The target was carbon monoxide dehydrogenase from a bacterium, possibly a single domain of it.

Target sequence: MQVTGKIRVHAPQSDVFAFAQNVALLTQCIEGCRDLQERGDGTYAARIEAQIAFLRMTFNVTVALARVEPPHVLEARITGSPANLAGKVDARATLTLEPVDAGETDVTYALDLSLAGKLGGMGESVFRAKAKEYGDRFAACLRDAVESRQAEKTL

Starting minibinder: DEEATRFFDAAIRRYGDDPRVLVAASRAFAERWIARKRRNGEYTEEELRKKEEEFEFVIALFEP

Structure prediction before any mutation:
């Protein structure tokens, strides 16, 4: 299943791209993300706590950059499983940056989610809604963070 | 909804190794929860239908 959203960021494309390459900064924009650790192989491990329906679910995830095409595209693969239930999540998250003006960038996020085992099937609409909510909050957080850094530069 | 979240957290810990017991306990809880909310008038019938869908999603995760 795919979830997408778009947001305008009042910053140059290169500044948006430089911010987006920093996994530690980006994961601060993922609600419930904890215990982010860089592994020795250049990937990251983290835990994501989310309320999905009546369940408090904790996912143990690995994040790896899959595509880095400056200054236009960043793609990460996110694989994981619930801590307490059978199932697997495999996601590809893509940020696509399009310049609007010298100081404005359109950021499109796309999240391709594959749910294996019991997480799939009847749960797709519930997961799609949650994924959209998280994606839109992520985009707004990214915009606010990048724009705050721009404001500091102009003092 | 906090009551339901607490129930499922406890049920997974207690019955997580026995999916059939986990499913049965979860269905019994969901039926009682819905009946109580309907009886008390806390939700419209449309809202209760949505809650039932959420319960069915959760229970489906537990089924073998």
């Amino acid at each position: 299943m795919q979830v997408t959203g778009k947001i305008r960021v009042h910053a140059p494309q290169s500044d948006v791209f430089a911010f987006a390459q920093n996994v530690a900064l980006l994961t601060q924009c993922i609600e419930g993300c904890r215990d982010l650790q860089e592994r020795g192989d250049g990937t990251y491990a983290a835990r994501i706590e989310a309320q999905i329906a009546f369940l408090r679910m904790t996912f143990n995830v690995t994040v790896a950059l899959a595509r880095v095409e400056p200054p236009h595209v960043l793609e990460a693969r996110i694989t994981g499983s619930p801590a307490n239930l059978a199932g697997k999540v495999d996601a590809r998250a893509t940020l696509t940056l399009e310049p609007v003006d010298a100081g404005e960038t359109d950021v499109t996020y796309a999240l391709d989610l594959s749910l294996a085992g019991k997480l799939g099937g009847m749960g797709e609409s519930v997961f799609r809604a949650k994924a959209k909510e998280y994606g839109d909050r992520f985009a707004a957080c990214l915009r606010d963070a990048v724009e705050s850094r721009q404001a500091e530069k102009t003092l | 909804d906090e009551e339901a979240t607490r129930f499922f957290d406890a049920a997974i810990r207690r019955y997580g190794d026995d999916p059939r017991v986990l499913v049965a306990a979860s269905r019994a809880f969901a039926e009682r929860w819905i009946a109580r909310k309907r009886r008390n008038g806390e939700y419209t019938e449309e809202e209760l239908r949505k809650k039932e869908e959420e319960f069915e999603f959760v229970i489906a995760l537990f089924e073998p």

All structures and binding effects described here were computed, not measured.

## Round 1

Ala4→Pro/Thr5→Val, compared with the starting design, was predicted to enhance affinity. In the binder's first helix, position 4 stayed against target Phe54. Val5 gave up threonine's hydrogen bonds to target Gln51 and the Phe54 backbone, and rested against Phe54 and Arg56. Nonpolar side chains may have suited this aromatic patch, and proline is often tolerated in a helix's first turn. This design became the parent.

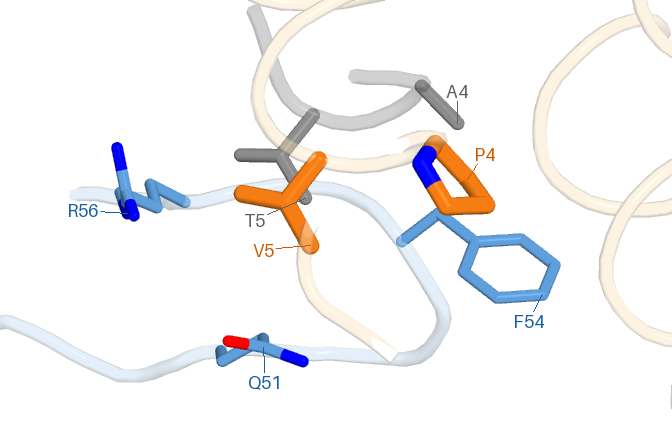
Ala4→Pro/Thr5→Val beside target Gln51, Phe54 and Arg56, with old side chains gray, new ones orange and target residues blue. In every panel, a dashed line is a polar contact in that particular model; some don't hold up in repeat predictions, and the text doesn't count them.

## Round 2

The Phe8→Leu/Phe57→His variant was predicted to bind much less well than the parent. Binder Phe57, in the third helix, had nestled among target Ile52, Ala53, Gly123, Val126 and Phe127. Histidine traded these for contact with Met122 and a hydrogen bond to the Gly123 backbone, while Leu8 kept target Phe54 but lost Leu55. A smaller, polar ring probably filled the hydrophobic site poorly.

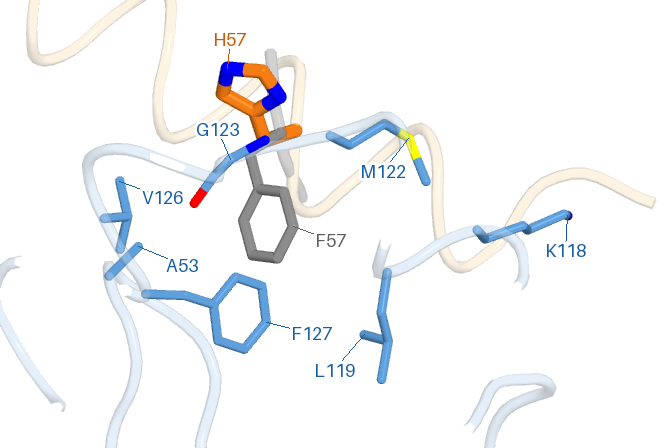
Phe57→His among target residues including Met122, Gly123, Val126 and Phe127.

## Round 3

Lys50→Phe/Val58→Thr was likely beneficial for binding relative to the parent. Binder Lys50 had lacked a lasting partner, whereas phenylalanine lay against Val126 and Ala129 on a target helix. Thr58 kept valine's contact with target Leu55 and added a hydrogen bond to the target Phe54 backbone. Binder Glu53 also gained a hydrogen bond to target Ser125. Either replacement could have helped, and both were carried forward.

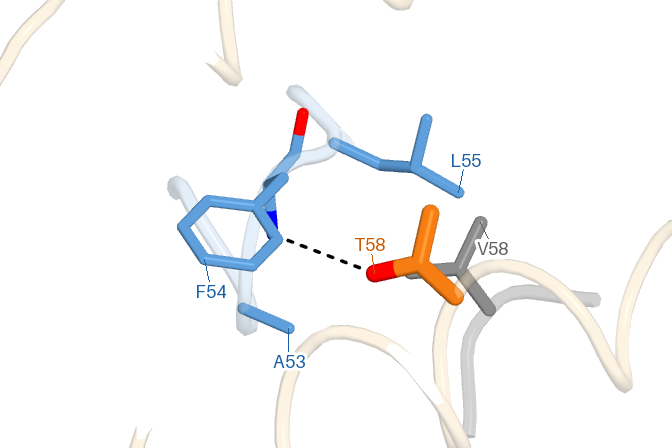
Val58→Thr beside target Ala53, Phe54 and Leu55.

## Round 4

Judged against the parent, Asp17→Gly/Arg20→Glu/Lys51→Arg conferred essentially no change in predicted binding. Binder positions 17 and 20 had no persistent target contact before or after, and position 51 only grazed target Phe54 with either side chain. The parent was retained.

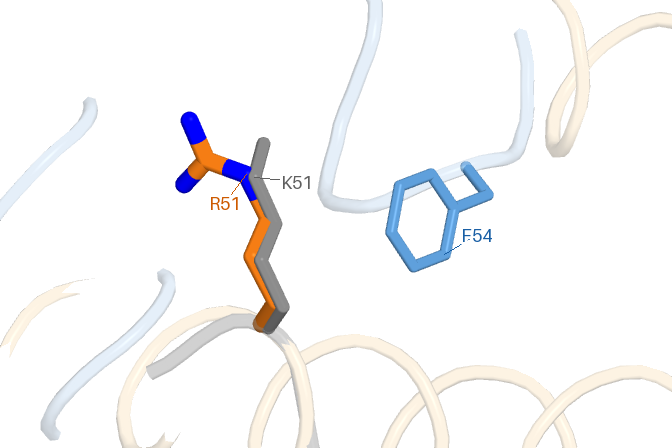
Lys51→Arg near target Phe54.

## Round 5

Arg20→Glu/Lys51→Arg left the binder's modelled hold about as it was. Again position 20 made no lasting contact and Arg51 merely brushed target Phe54. Comparison with round 4 suggested that Asp17→Gly had mattered little. Neither replacement was kept.

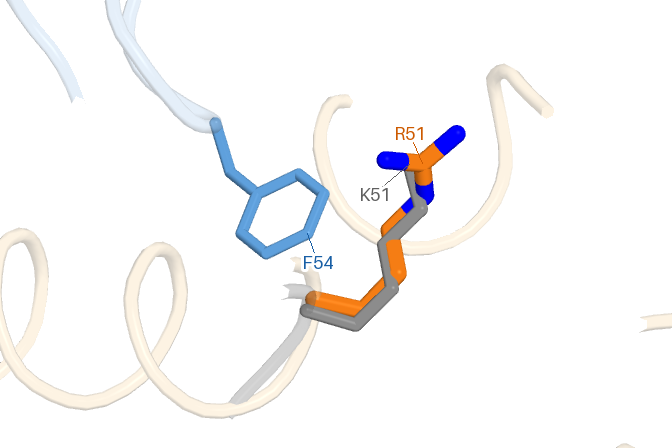
Lys51→Arg alongside target Phe54.

## Round 6

Pro4→Leu/Glu54→Ser, compared with the parent, was predicted to reduce affinity. Binder Leu4 still met target Phe54, and binder Ser54, like the glutamate, met target Ala53 and Phe54. These unchanged partners did not explain the decline.

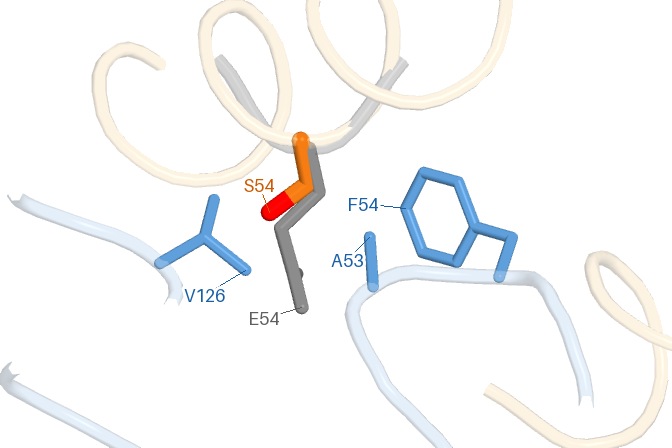
Glu54→Ser near target Ala53, Phe54 and Val126.

## Round 7

The Pro4→Phe/Phe50→Gln variant was expected to be far less able to bind than the parent. Binder Pro4 had rested on target Phe54, and Phe50 on target Val126 and Ala129, but the variant could not be placed reliably on the target. Added bulk at position 4 or the lost ring at 50 might have been responsible.

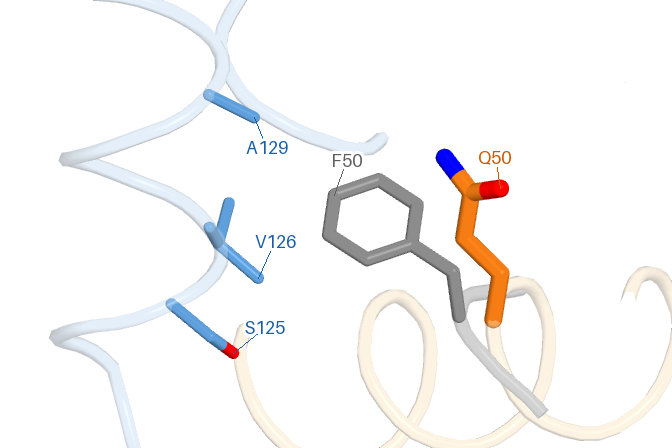
Phe50→Gln with target Ser125, Val126 and Ala129.

## Round 8

Glu54→Asp/Leu61→Phe was likely very detrimental to binding relative to the parent. Binder Asp54 kept glutamate's partners. Leu61, late in the third helix, had touched target Leu85 and Lys118, forming a backbone hydrogen bond with the latter. Phe61 lost that bond and Leu85, lying instead against target Leu55, Met57, Lys118 and Leu119. Binder Phe50 and Glu53 also lost their contacts with the target helix, so the larger ring may have shifted the binder.

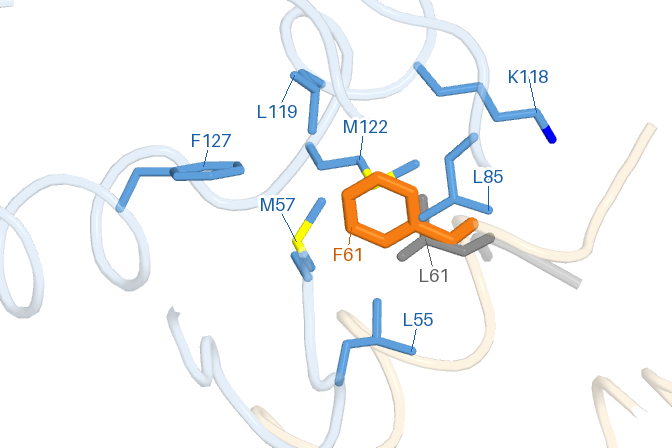
Leu61→Phe among target residues including Leu55, Met57, Leu85, Lys118 and Leu119.

## Round 9

Judged against the parent, Lys51→Gln/Phe57→Tyr conferred diminished binding in the model. Binder position 51 remained marginal to the interface. Tyr57 kept much of phenylalanine's packing, reached target Met122 and hydrogen-bonded to the Leu119 backbone, but lost Phe127. As with histidine, a new hydrogen bond apparently failed to compensate for disturbed hydrophobic packing.

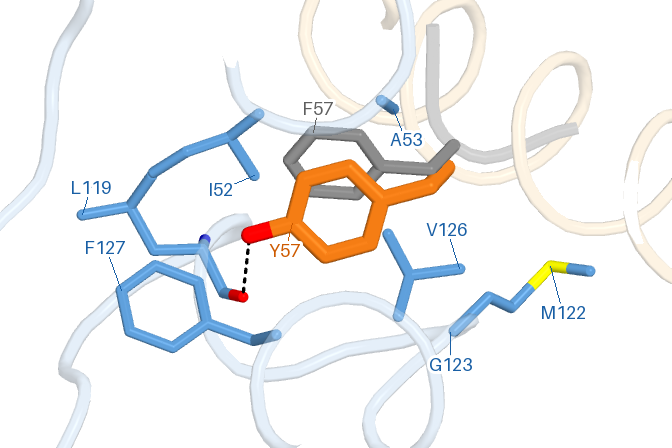
Phe57→Tyr among target residues including Ile52, Leu119, Met122 and Phe127.

## Round 10

Phe50→Asn/Leu61→Glu left the predicted hold much looser than the parent's. Binder Asn50 no longer reached target Val126 and Ala129. Glu61 touched target Leu55 and Lys118, but lost Leu85 and the backbone hydrogen bond, and formed no salt bridge with the lysine. Both sites probably preferred nonpolar side chains.

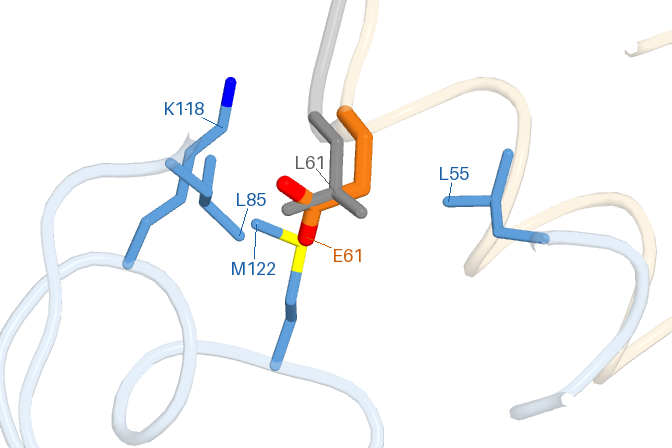
Leu61→Glu near target Leu55, Leu85, Lys118 and Met122.

## Round 11

Glu54→Ile/Phe62→Tyr/Glu63→Trp, compared with the parent, was predicted to reduce affinity sharply. Each position kept its target partners: Ala53 and Phe54 for Ile54, Leu55 for Tyr62, and Lys118, through a backbone hydrogen bond, for Trp63. Binder Phe57 lost target Ile52, but the contacts hardly accounted for so large a drop.

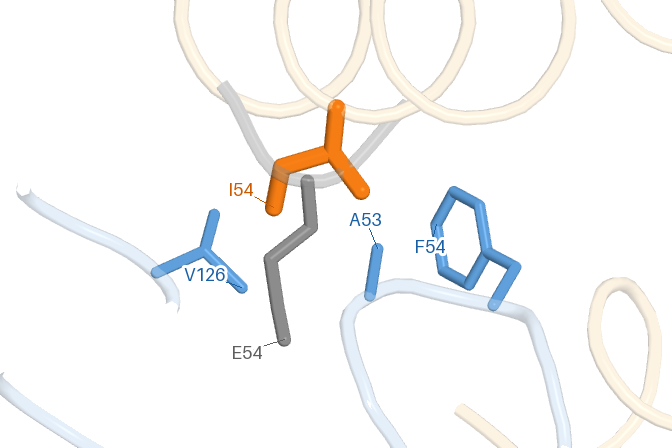
Glu54→Ile near target Ala53, Phe54 and Val126.

## Round 12

The Phe8→Leu/Glu54→Gln variant was expected to bind less well than the parent. Binder Leu8 still touched target Phe54, and Gln54 retained glutamate's contacts, leaving the cause unclear. Losing ring-against-ring packing at position 8 or the charge at 54 could have contributed.

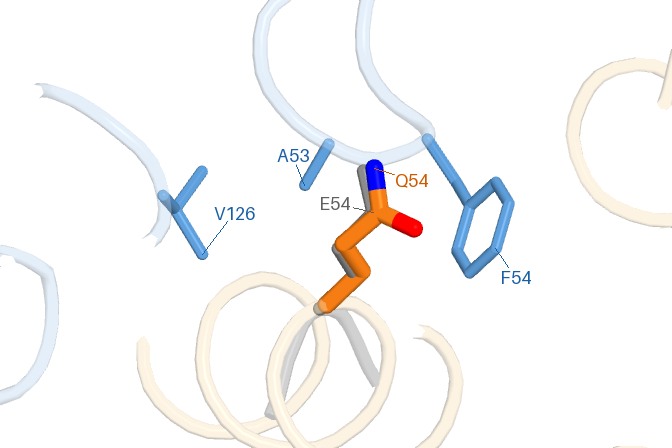
Glu54→Gln near target Ala53, Phe54 and Val126.

## Round 13

Val5→Thr/Phe50→Lys/Thr58→Val was likely detrimental to binding relative to the parent. All three restored starting residues. Binder Thr5 regained its hydrogen bonds, but Lys50 lost target Val126 and Ala129, and Val58 could not hydrogen-bond to the target Phe54 backbone. This supported the earlier gains without separating their contributions.

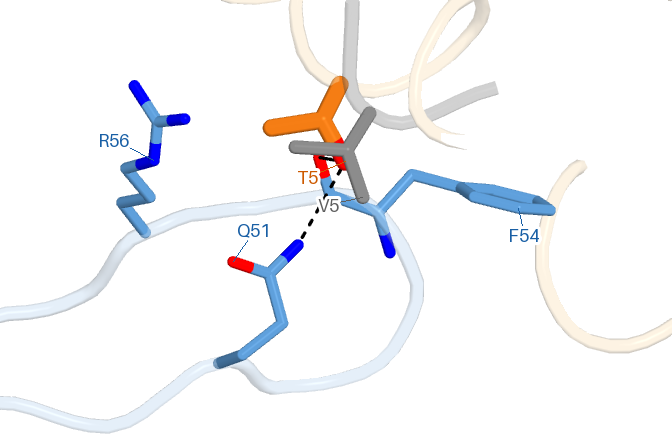
Val5→Thr beside target Gln51, Phe54 and Arg56.

## Round 14

Judged against the parent, Ile12→Arg/Arg13→Ala/Arg20→Glu conferred improved binding in the model. Binder position 12 only skimmed target Leu55 before and after, and positions 13 and 20 had no lasting partners, so contacts did not explain the gain. Arg20→Glu had appeared in two neutral variants, which pointed tentatively to the first-helix replacements. This design became the parent.

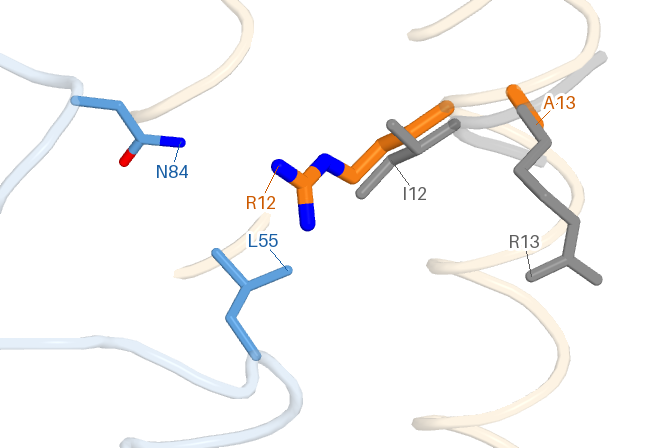
Ile12→Arg/Arg13→Ala with target Leu55 and Asn84.

## Round 15

Pro4→Ala/Val5→Thr left the modelled hold looser than the parent's. Binder Ala4 still touched target Phe54. Val5 had lain against target Gln51, Phe54 and Arg56, whereas threonine made only a hydrogen bond to Gln51. Echoing round 1, nonpolar coverage seemed more useful here than hydrogen bonding.

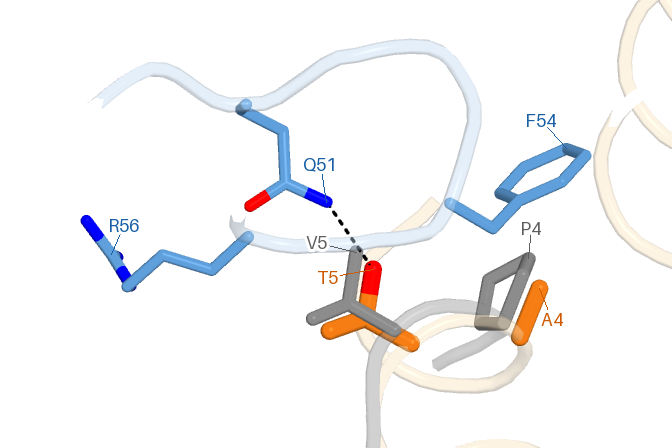
Pro4→Ala/Val5→Thr beside target Gln51, Phe54 and Arg56.

## Round 16

Ala60→Ile/Phe62→Tyr, compared with the parent, was predicted to reduce affinity. Binder Ile60 made fuller contact with target Met122 than alanine had, but Tyr62 lost phenylalanine's contact with target Leu55, and binder Phe57 lost target Leu119. Extra bulk or the added hydroxyl may have unsettled this end of the helix.

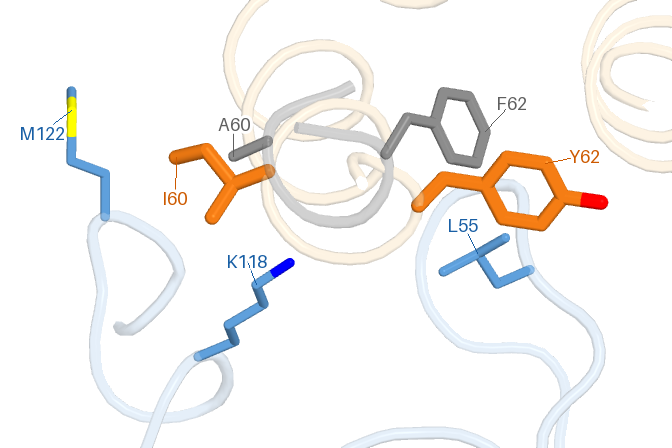
Ala60→Ile/Phe62→Tyr near target Leu55, Lys118 and Met122.

## Round 17

The Pro4→Ala/Glu54→Leu/Phe62→Leu variant was expected to be less able to bind than the parent. Binder Ala4 and Leu62 kept their partners, and Leu54 additionally reached target Val126. However, binder Phe50 lost target Val126 and Ala129, and Glu53 lost Ser125. Leu54 may have gained its contact at their expense.

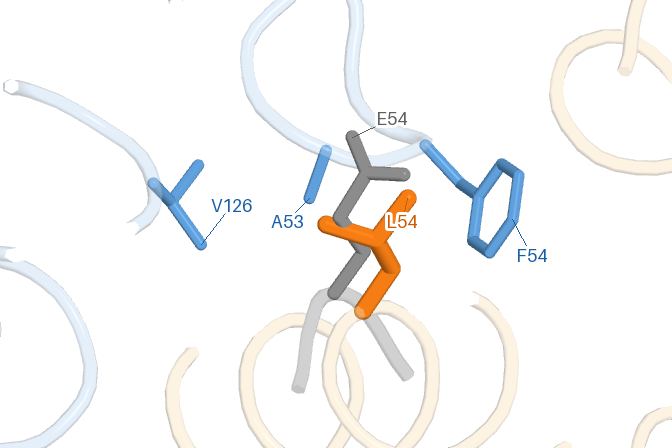
Glu54→Leu near target Ala53, Phe54 and Val126.

## The resulting design

The best design came from round 14 and carried Ala4→Pro/Thr5→Val/Ile12→Arg/Arg13→Ala/Arg20→Glu/Lys50→Phe/Val58→Thr. It was predicted to bind far better than the start, with a confidently modelled interface.

Final sequence: DEEPVRFFDAARARYGDDPEVLVAASRAFAERWIARKRRNGEYTEEELRFKEEEFEFTIALFEP

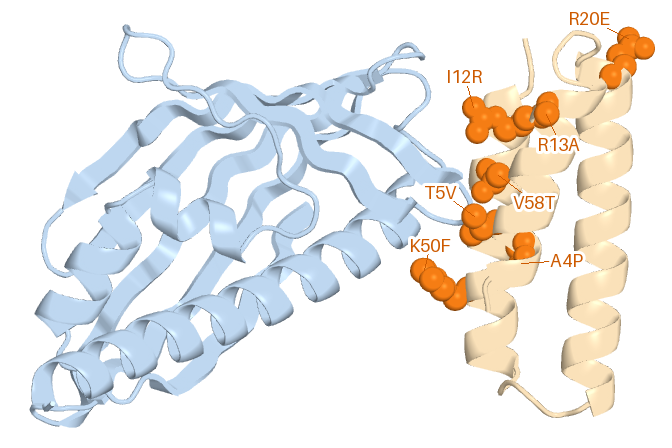
The final complex, with the target pale blue, the binder pale orange and side chains differing from the start as orange spheres.

## What the predictions favored

The predictions favored a largely hydrophobic interface edged with polar contacts, although replacements always came in groups, so individual preferences remained inferences. In the binder's first helix, Pro4, Val5 and Phe8 covered target Phe54, while acidic Glu2 and Asp9, never varied, formed salt bridges with target Arg56.

In the third helix, the favored side chains were phenylalanine at 50 against target Val126 and Ala129, phenylalanine at 57 among target Ile52, Leu119, Val126 and Phe127, leucine at 61 against target Leu85 and Lys118, and phenylalanine at 62 against target Leu55. Threonine suited position 58, where it could both touch target Leu55 and hydrogen-bond to the target backbone.

The predictions argued for avoiding polar side chains at binder positions 50, 57 and 61, and extra bulk at 4 and 61. They also favored keeping binder Glu54, since every variant that replaced it fared worse, even though its contacts did not reveal why.